Substitutions in an antibody Fv against an Acinetobacter DUF2750 protein

The target, an Acinetobacter DUF2750 domain-containing protein or one domain of it: MMMIEMKELEVIKQLTAEEKYTFFIEQVIENGEIWGLCGEGWASFLDDTQGLQAFPVWSDKAFAELNAVGQWENFKATPFTVQQLISELAPELTQANIQLSVFKFPQDSGHLIAAEEVSNTLQNKLAS

The starting antibody Fv: VH: EVQLVQSGAEVKKPGSSVKVSCKASGGTGSVKMISWVRQAPGQGLEWMGAIADFFDEENYAQKFQGRVTITADESTSTAYMELSSLRSEDTAVYYCARIDKFNFAFDYWGQGTLVTVSS VL: NFMLTQPHSVSESPGKTVTISCTRSSGSITDVSIQWYQQRPGSAPTTVIYESSKRPSGVPDRFSGSIDSSSNSASLTISGLKTEDEADYYCQSGDNDTKIHVFGGGTKLTVL

Folding the sequences together gives this model.
Amino acid sequence: MMMIEMKELEVIKQLTAEEKYTFFIEQVIENGEIWGLCGEGWASFLDDTQGLQAFPVWSDKAFAELNAVGQWENFKATPFTVQQLISELAPELTQANIQLSVFKFPQDSGHLIAAEEVSNTLQNKLAS
Amino acid sequence: EVQLVQSGAEVKKPGSSVKVSCKASGGTGSVKMISWVRQAPGQGLEWMGAIADFFDEENYAQKFQGRVTITADESTSTAYMELSSLRSEDTAVYYCARIDKFNFAFDYWGQGTLVTVSS
Amino acid sequence: NFMLTQPHSVSESPGKTVTISCTRSSGSITDVSIQWYQQRPGSAPTTVIYESSKRPSGVPDRFSGSIDSSSNSASLTISGLKTEDEADYYCQSGDNDTKIHVFGGGTKLTVL
């Protein structure tokens, strides 16, 4: 786990959705961990722009905690492994037609992307 | 449309065990989202436990700890609940129900399985 | 480890409004989602409210759910009562820390 300085946070917030996705993939490969928010169940949301249900994920605890506001105020940043994403979460989200929301901040929806695509990207990078 | 079909009614003697099955069809067919709830005659609903998923371990109500085992076979889309050391007060209708992973509402229920424990 | 307490029974006339309460014994009710289920004799329960105030598709808008943080309780309100609403009603909640689920004791609604 890495502490995020305020200056680095401001740089990351200004990245495009695709740049945040690239950063997410790199950090997840380096750390071996993925973070979500969990209360009585896992956080998800409806993206109003695309009308898609989404499951938010982050590469680091601090970014997940930044999003523990409003409806998620009492949710806790909770880690899971890349293998859990590949073998369990991604198949379940795909069947439910739920996207991943990669690197969301409170004011946006992050990068919405098919869970199977993220799973395939991670599998390919870990195999090499 | 998701459907949950449970095994038939059973009559058991005190001290024995029962294993109730719950087959999921439609939707994903996944049984990782199955919880078990029972209802004794004239009584309310009582949550027993849920199947573990990748984020949570299997979880049982304290009352049933040590007597209940909940399992799943994804290859057959079937969940199981086994209750051991049966007593007369375990006479109840046993339901399987699908938990929504994201809001934890029980969206789909099986038809129920009556288990009668009598000598 | 908490309880959800409901009145044992309530009754009201057709066309009127009834409110069924559900009080959480410990932990804040605002920190969790409250579900409400309707059960008719011989049938499995069905969801009428989830996430404290949302209705599943097909549930009439005369069913509504609310929470009251000051009394640490949830309420199911049924307006325009119909004889077909006569059933048992259960609230249910999870717990953020223990991940257990708890049902209330149930409320028998009689429509007179």

The site includes a loop at target residues Gly39 to Trp42, strand residues such as Phe55, and a helical face bearing Glu88, Leu89 and Glu92, so acidic groups lie beside hydrophobic ones. Binder residues carry H: for the heavy chain or L: for the light chain, and residues without a prefix belong to the target. Numbering is sequential along each chain and follows no antibody scheme. All structures and binding effects here are inferred by computation, not measured.

What does L:D97Y do in CDR-L3, where the aspartate forms a salt bridge with Lys76? The mutant scores below the starting design, which is kept. The tyrosine cannot be placed reliably, but losing the charge pair is a plausible cost.

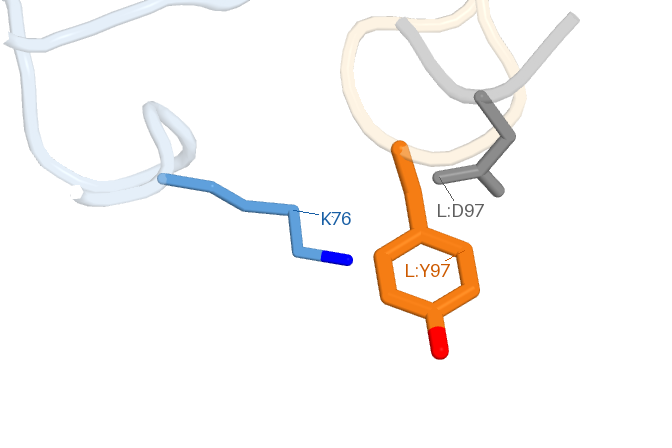
L:D97Y near Lys76, with the old side chain in gray, the new one in orange and the target in blue. Only one of the repeated predictions is pictured each time, with dashes for its possible hydrogen bonds; some don't hold up in repeat predictions, and the text doesn't count them.

How does H:K101L fare in CDR-H3, where the lysine lies against Glu92 and forms a salt bridge with it? Predicted binding is far stronger, and this becomes the best design so far. H:Leu101 rests against Trp42, and their backbones share a hydrogen bond. H:Thr28 gains contact with Pro91 and Glu92, including a hydrogen bond to the latter, while some contacts elsewhere are lost. A nonpolar side chain may let the loop settle against Trp42, more than repaying the salt bridge.

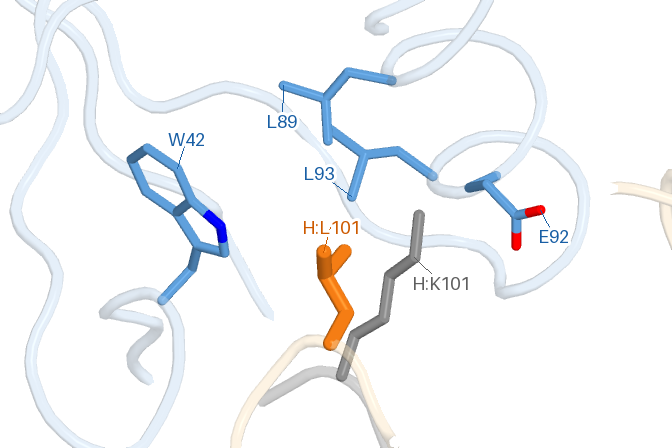
H:K101L with Trp42, Leu89, Glu92 and Leu93.

What follows from H:K32R + H:F54L, when the CDR-H1 lysine touches Glu88 and the CDR-H2 phenylalanine touches Glu88, Leu89 and Glu92? Computed binding is about the same, and the pair is not kept. The arginine still meets Glu88, and the leucine retains Glu88 and Leu89. Both substitutions may be conservative enough to matter little, or their effects may cancel.

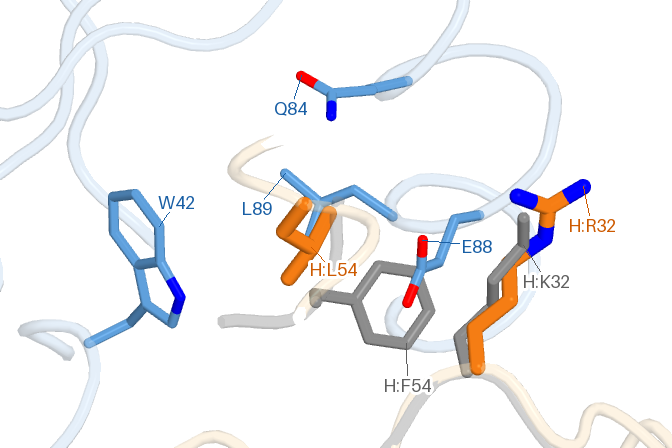
H:K32R + H:F54L with Trp42, Gln84, Glu88 and Leu89, the old binder overlaid on the new pose.

What about H:F54L + L:V32N, which repeats that CDR-H2 substitution and replaces a CDR-L1 valine lying against Glu40? The calculation favors this mutant, and both substitutions are carried forward. H:Leu54 again meets Glu88 and Leu89, while L:Asn32 keeps the Glu40 contact and adds a hydrogen bond. An amide suits an acidic neighbor and may explain the gain, though neither substitution is tested alone.

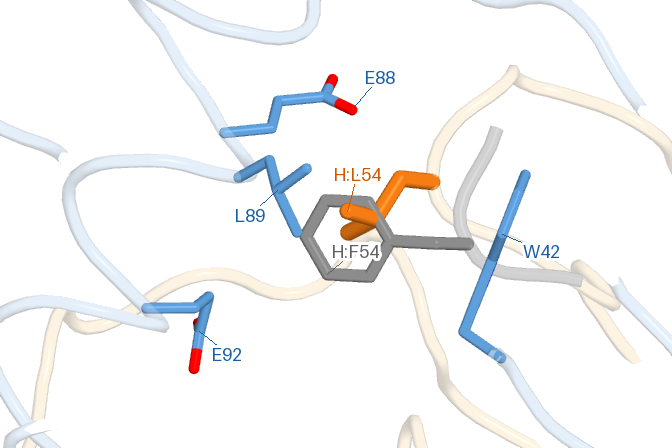
H:F54L with Trp42, Glu88, Leu89 and Glu92.

What happens when H:K32P replaces the lysine resting against Glu88? Computed binding goes down, so the lysine stays. Proline only grazes Glu88 and Glu92, and H:Leu54 loses its own contact with Glu88. The short ring probably lacks the reach of lysine or arginine, and it may also constrain the loop.

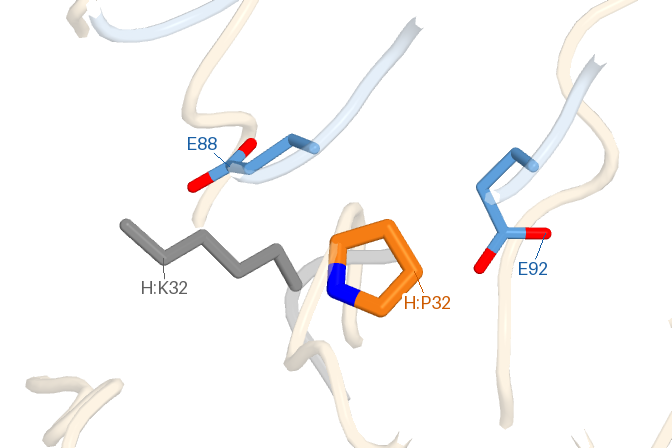
H:K32P with Glu88 and Glu92.

In the best design so far, H:Leu101 bonds to the Trp42 backbone and touches Glu92, while H:Phe102 nestles among Trp42, Ser44, Phe55 and Ile98. How does H:L101N + H:F102I compare? It scores far below that design and is set aside. Neither new residue is placed with confidence, so the contacts offer no explanation. A polar residue followed by a smaller, branched one may fit this largely hydrophobic patch poorly.

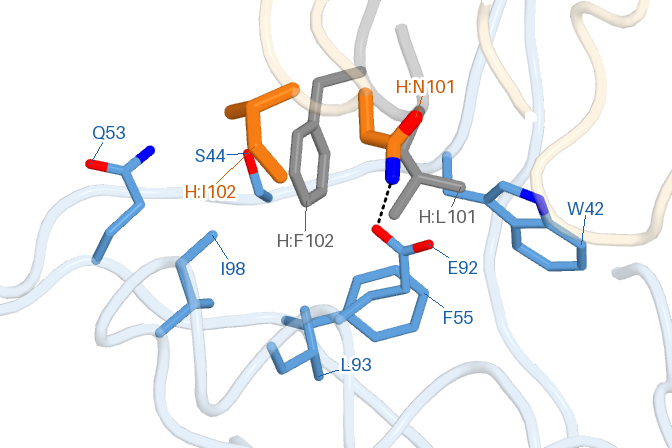
H:L101N + H:F102I with target residues including Trp42, Ser44, Phe55, Glu92 and Ile98.

What is the effect of H:F102A + L:D31S, which changes the same phenylalanine and a CDR-L1 aspartate that just brushes Glu40? Predicted binding is far weaker, and the pair is dropped. H:Ala102 touches only Gln53, and L:Ser31 scarcely reaches Asn74. The binder shifts, and H:Leu101 loses its backbone bond to Trp42. Removing the ring is the likelier cause, since the aspartate contributes so little contact.

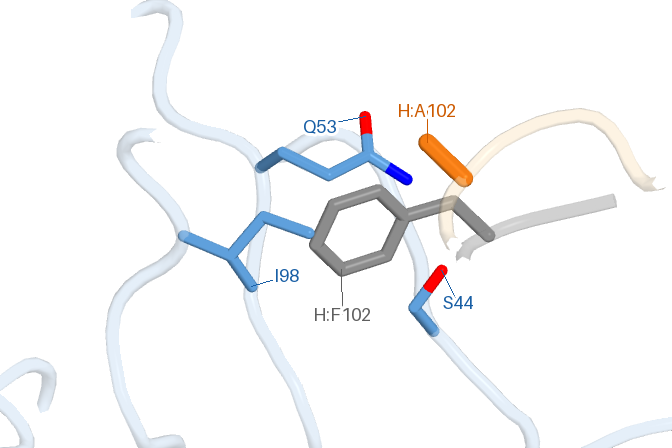
H:F102A with Ser44, Gln53 and Ile98, the old binder overlaid on the new pose.

Where does H:L54F + H:F102L rank, given that the old leucine meets Glu88 and Leu89 and the old phenylalanine reaches from Trp42 to Ile98? It is computed to be unfavorable and is not kept. H:Phe54 touches Glu88 and makes a backbone hydrogen bond to Gln84, but misses Leu89. H:Leu102 retains Trp42, Ser44 and Phe55 but loses Ile98. Leucine may fill that patch only partly, although either substitution could contribute.

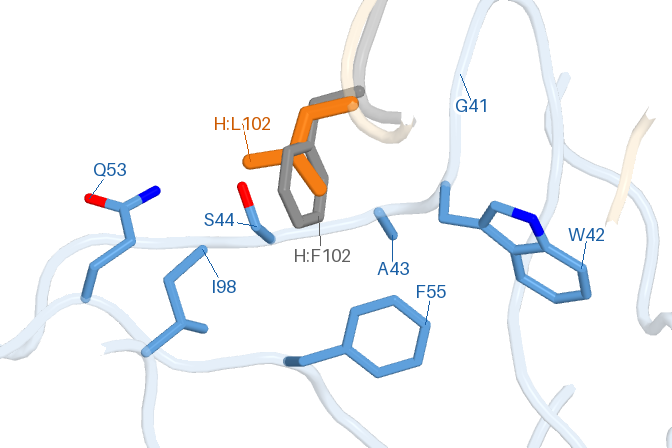
H:F102L with target residues including Trp42, Ser44, Phe55 and Ile98.

H:Ser30 in CDR-H1 skims Glu92, and H:Phe104 in CDR-H3 covers Cys38, Glu40, Gly41 and Trp42. What does H:S30Y + H:F104S do? The mutant scores below the best design so far, which stands. H:Tyr30 now leans on Glu92, while H:Ser104 offers just a hydrogen bond to Glu40. These additions apparently fail to replace the ring's broad contact with the target loop.

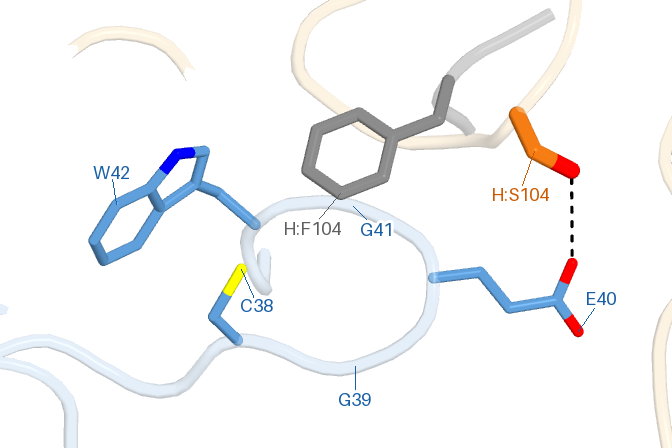
H:F104S with Cys38 through Trp42.

How does H:F104Y + L:N32D fare, altering that same ring and the asparagine that hydrogen-bonds to Glu40? Computed binding goes down sharply, and neither substitution is kept. H:Tyr104 touches Glu40 and bonds to the Gly39 backbone, but no longer covers Cys38, Gly41 or Trp42. L:Asp32 puts a negative charge close to Glu40. Charge repulsion and a displaced ring may both contribute.

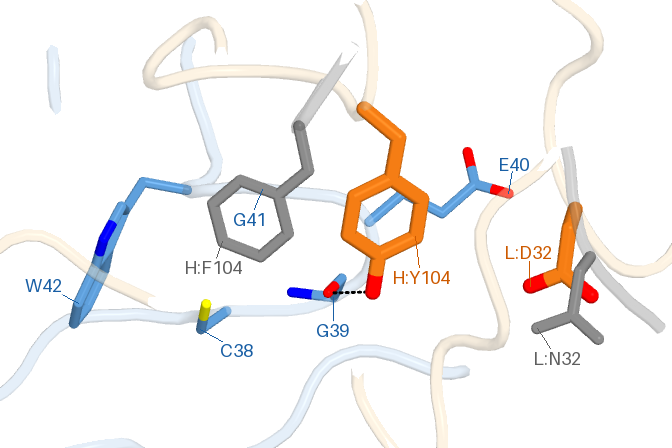
H:F104Y + L:N32D with Cys38 through Trp42.

What comes of H:R98G + H:F104H, which replaces a CDR-H3 arginine salt-bridged to Glu92 along with the phenylalanine on the target loop? The calculation strongly disfavors it, and it is discarded. H:Gly98 has no lasting target contact, and H:His104 only grazes Glu40 and Gly41. The binder moves, parting H:Phe102 from Trp42 and H:Thr28 from Pro91. The pair probably loosens the hold on helix and loop together.

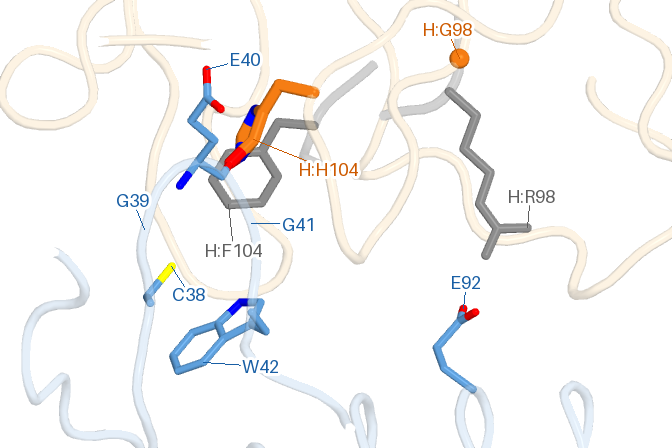
H:R98G + H:F104H with Cys38 through Trp42 and Glu92.

And what of H:R98A + H:N103Y, which changes that salt-bridging arginine and a CDR-H3 asparagine lightly touching Glu40 and Gly41? Predicted binding is much weaker, so the best design so far is unchanged. Neither new residue contacts the target consistently. In the shifted pose, H:Thr28 leaves Pro91 and Glu92, and H:Asp53 comes near the like charge of Glu92. Both mutants lacking H:Arg98 shift and fall far behind, which suggests that its salt bridge helps orient the binder, though neither isolates it.

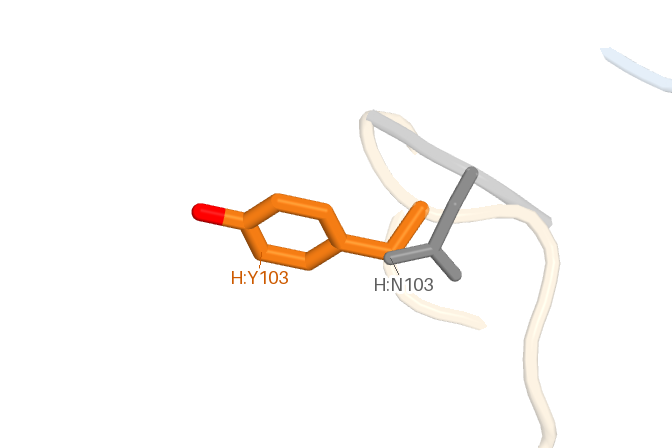
H:N103Y, with the old binder overlaid on the new pose and no target residue near enough to draw.

What does L:G94L + L:N96L do in CDR-L3, where the glycine now has no stable target contact and the asparagine just brushes Glu40? Computed binding goes up, and this becomes the best design so far. L:Leu96 lies against Gly39 and Glu40, and L:Leu94 grazes Glu40. L:Asn32 loses its packing against Glu40 but keeps the hydrogen bond. The leucines may cover the target loop more fully, although their separate shares are unknown.

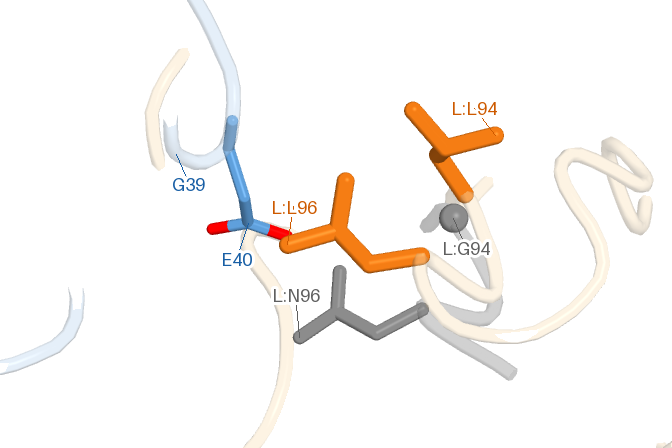
L:G94L + L:N96L with Gly39 and Glu40.

How does H:F55I + L:D31L compare, when the CDR-H2 phenylalanine touches Trp42 and Thr78 and the aspartate skims Glu40? It scores about level and is not adopted. H:Ile55 retains Trp42 but not Thr78, and L:Leu31 remains at the fringe of Glu40. Elsewhere, H:Asp56 gains a hydrogen bond to Gln84, and Trp42 gains contact with H:Leu101 while losing H:Phe104. Small gains and losses may balance.

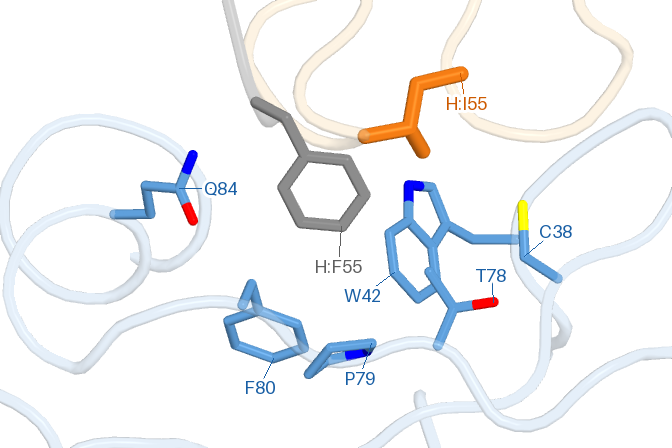
H:F55I with target residues including Trp42, Thr78, Phe80 and Gln84.

The best design overall carries H:F54L + H:K101L + L:V32N + L:G94L + L:N96L. Its predicted binding is far stronger than that of the start, and its interface is modelled with confidence.

Its sequence: VH: EVQLVQSGAEVKKPGSSVKVSCKASGGTGSVKMISWVRQAPGQGLEWMGAIADLFDEENYAQKFQGRVTITADESTSTAYMELSSLRSEDTAVYYCARIDLFNFAFDYWGQGTLVTVSS VL: NFMLTQPHSVSESPGKTVTISCTRSSGSITDNSIQWYQQRPGSAPTTVIYESSKRPSGVPDRFSGSIDSSSNSASLTISGLKTEDEADYYCQSLDLDTKIHVFGGGTKLTVL

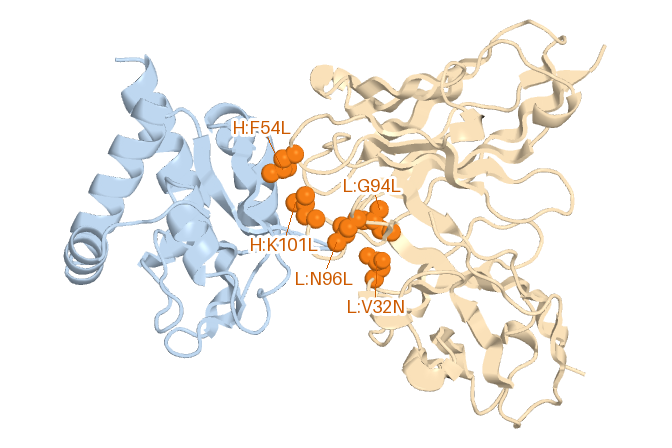
The whole final complex, with the target in pale blue, the binder in pale orange and side chains that differ from the start as orange spheres.

Against this target, the predictions favor a hydrophobic CDR-H3 core: H:Leu101 with its backbone bonded to Trp42, H:Phe102 reaching Phe55 and Ile98, and H:Phe104 spread over the stretch from Cys38 to Trp42. Only H:K101L is shown to help on its own, and the case for the phenylalanines rests on paired substitutions. Along the acidic helix, the predictions favor long, positive side chains at H:Lys32 and H:Arg98, a hydrogen bond from H:Thr28 and nonpolar contact from H:Leu54. Around Glu40, they favor hydrogen-bond donors at L:Asn32 and L:Ser33, together with L:Leu94 and L:Leu96.

The same predictions argue against shrinking either CDR-H3 phenylalanine, making H:Phe104 more polar, replacing H:Lys32 with proline, placing a negative charge beside Glu40, trimming H:Arg98 or exchanging L:Asp97 for tyrosine.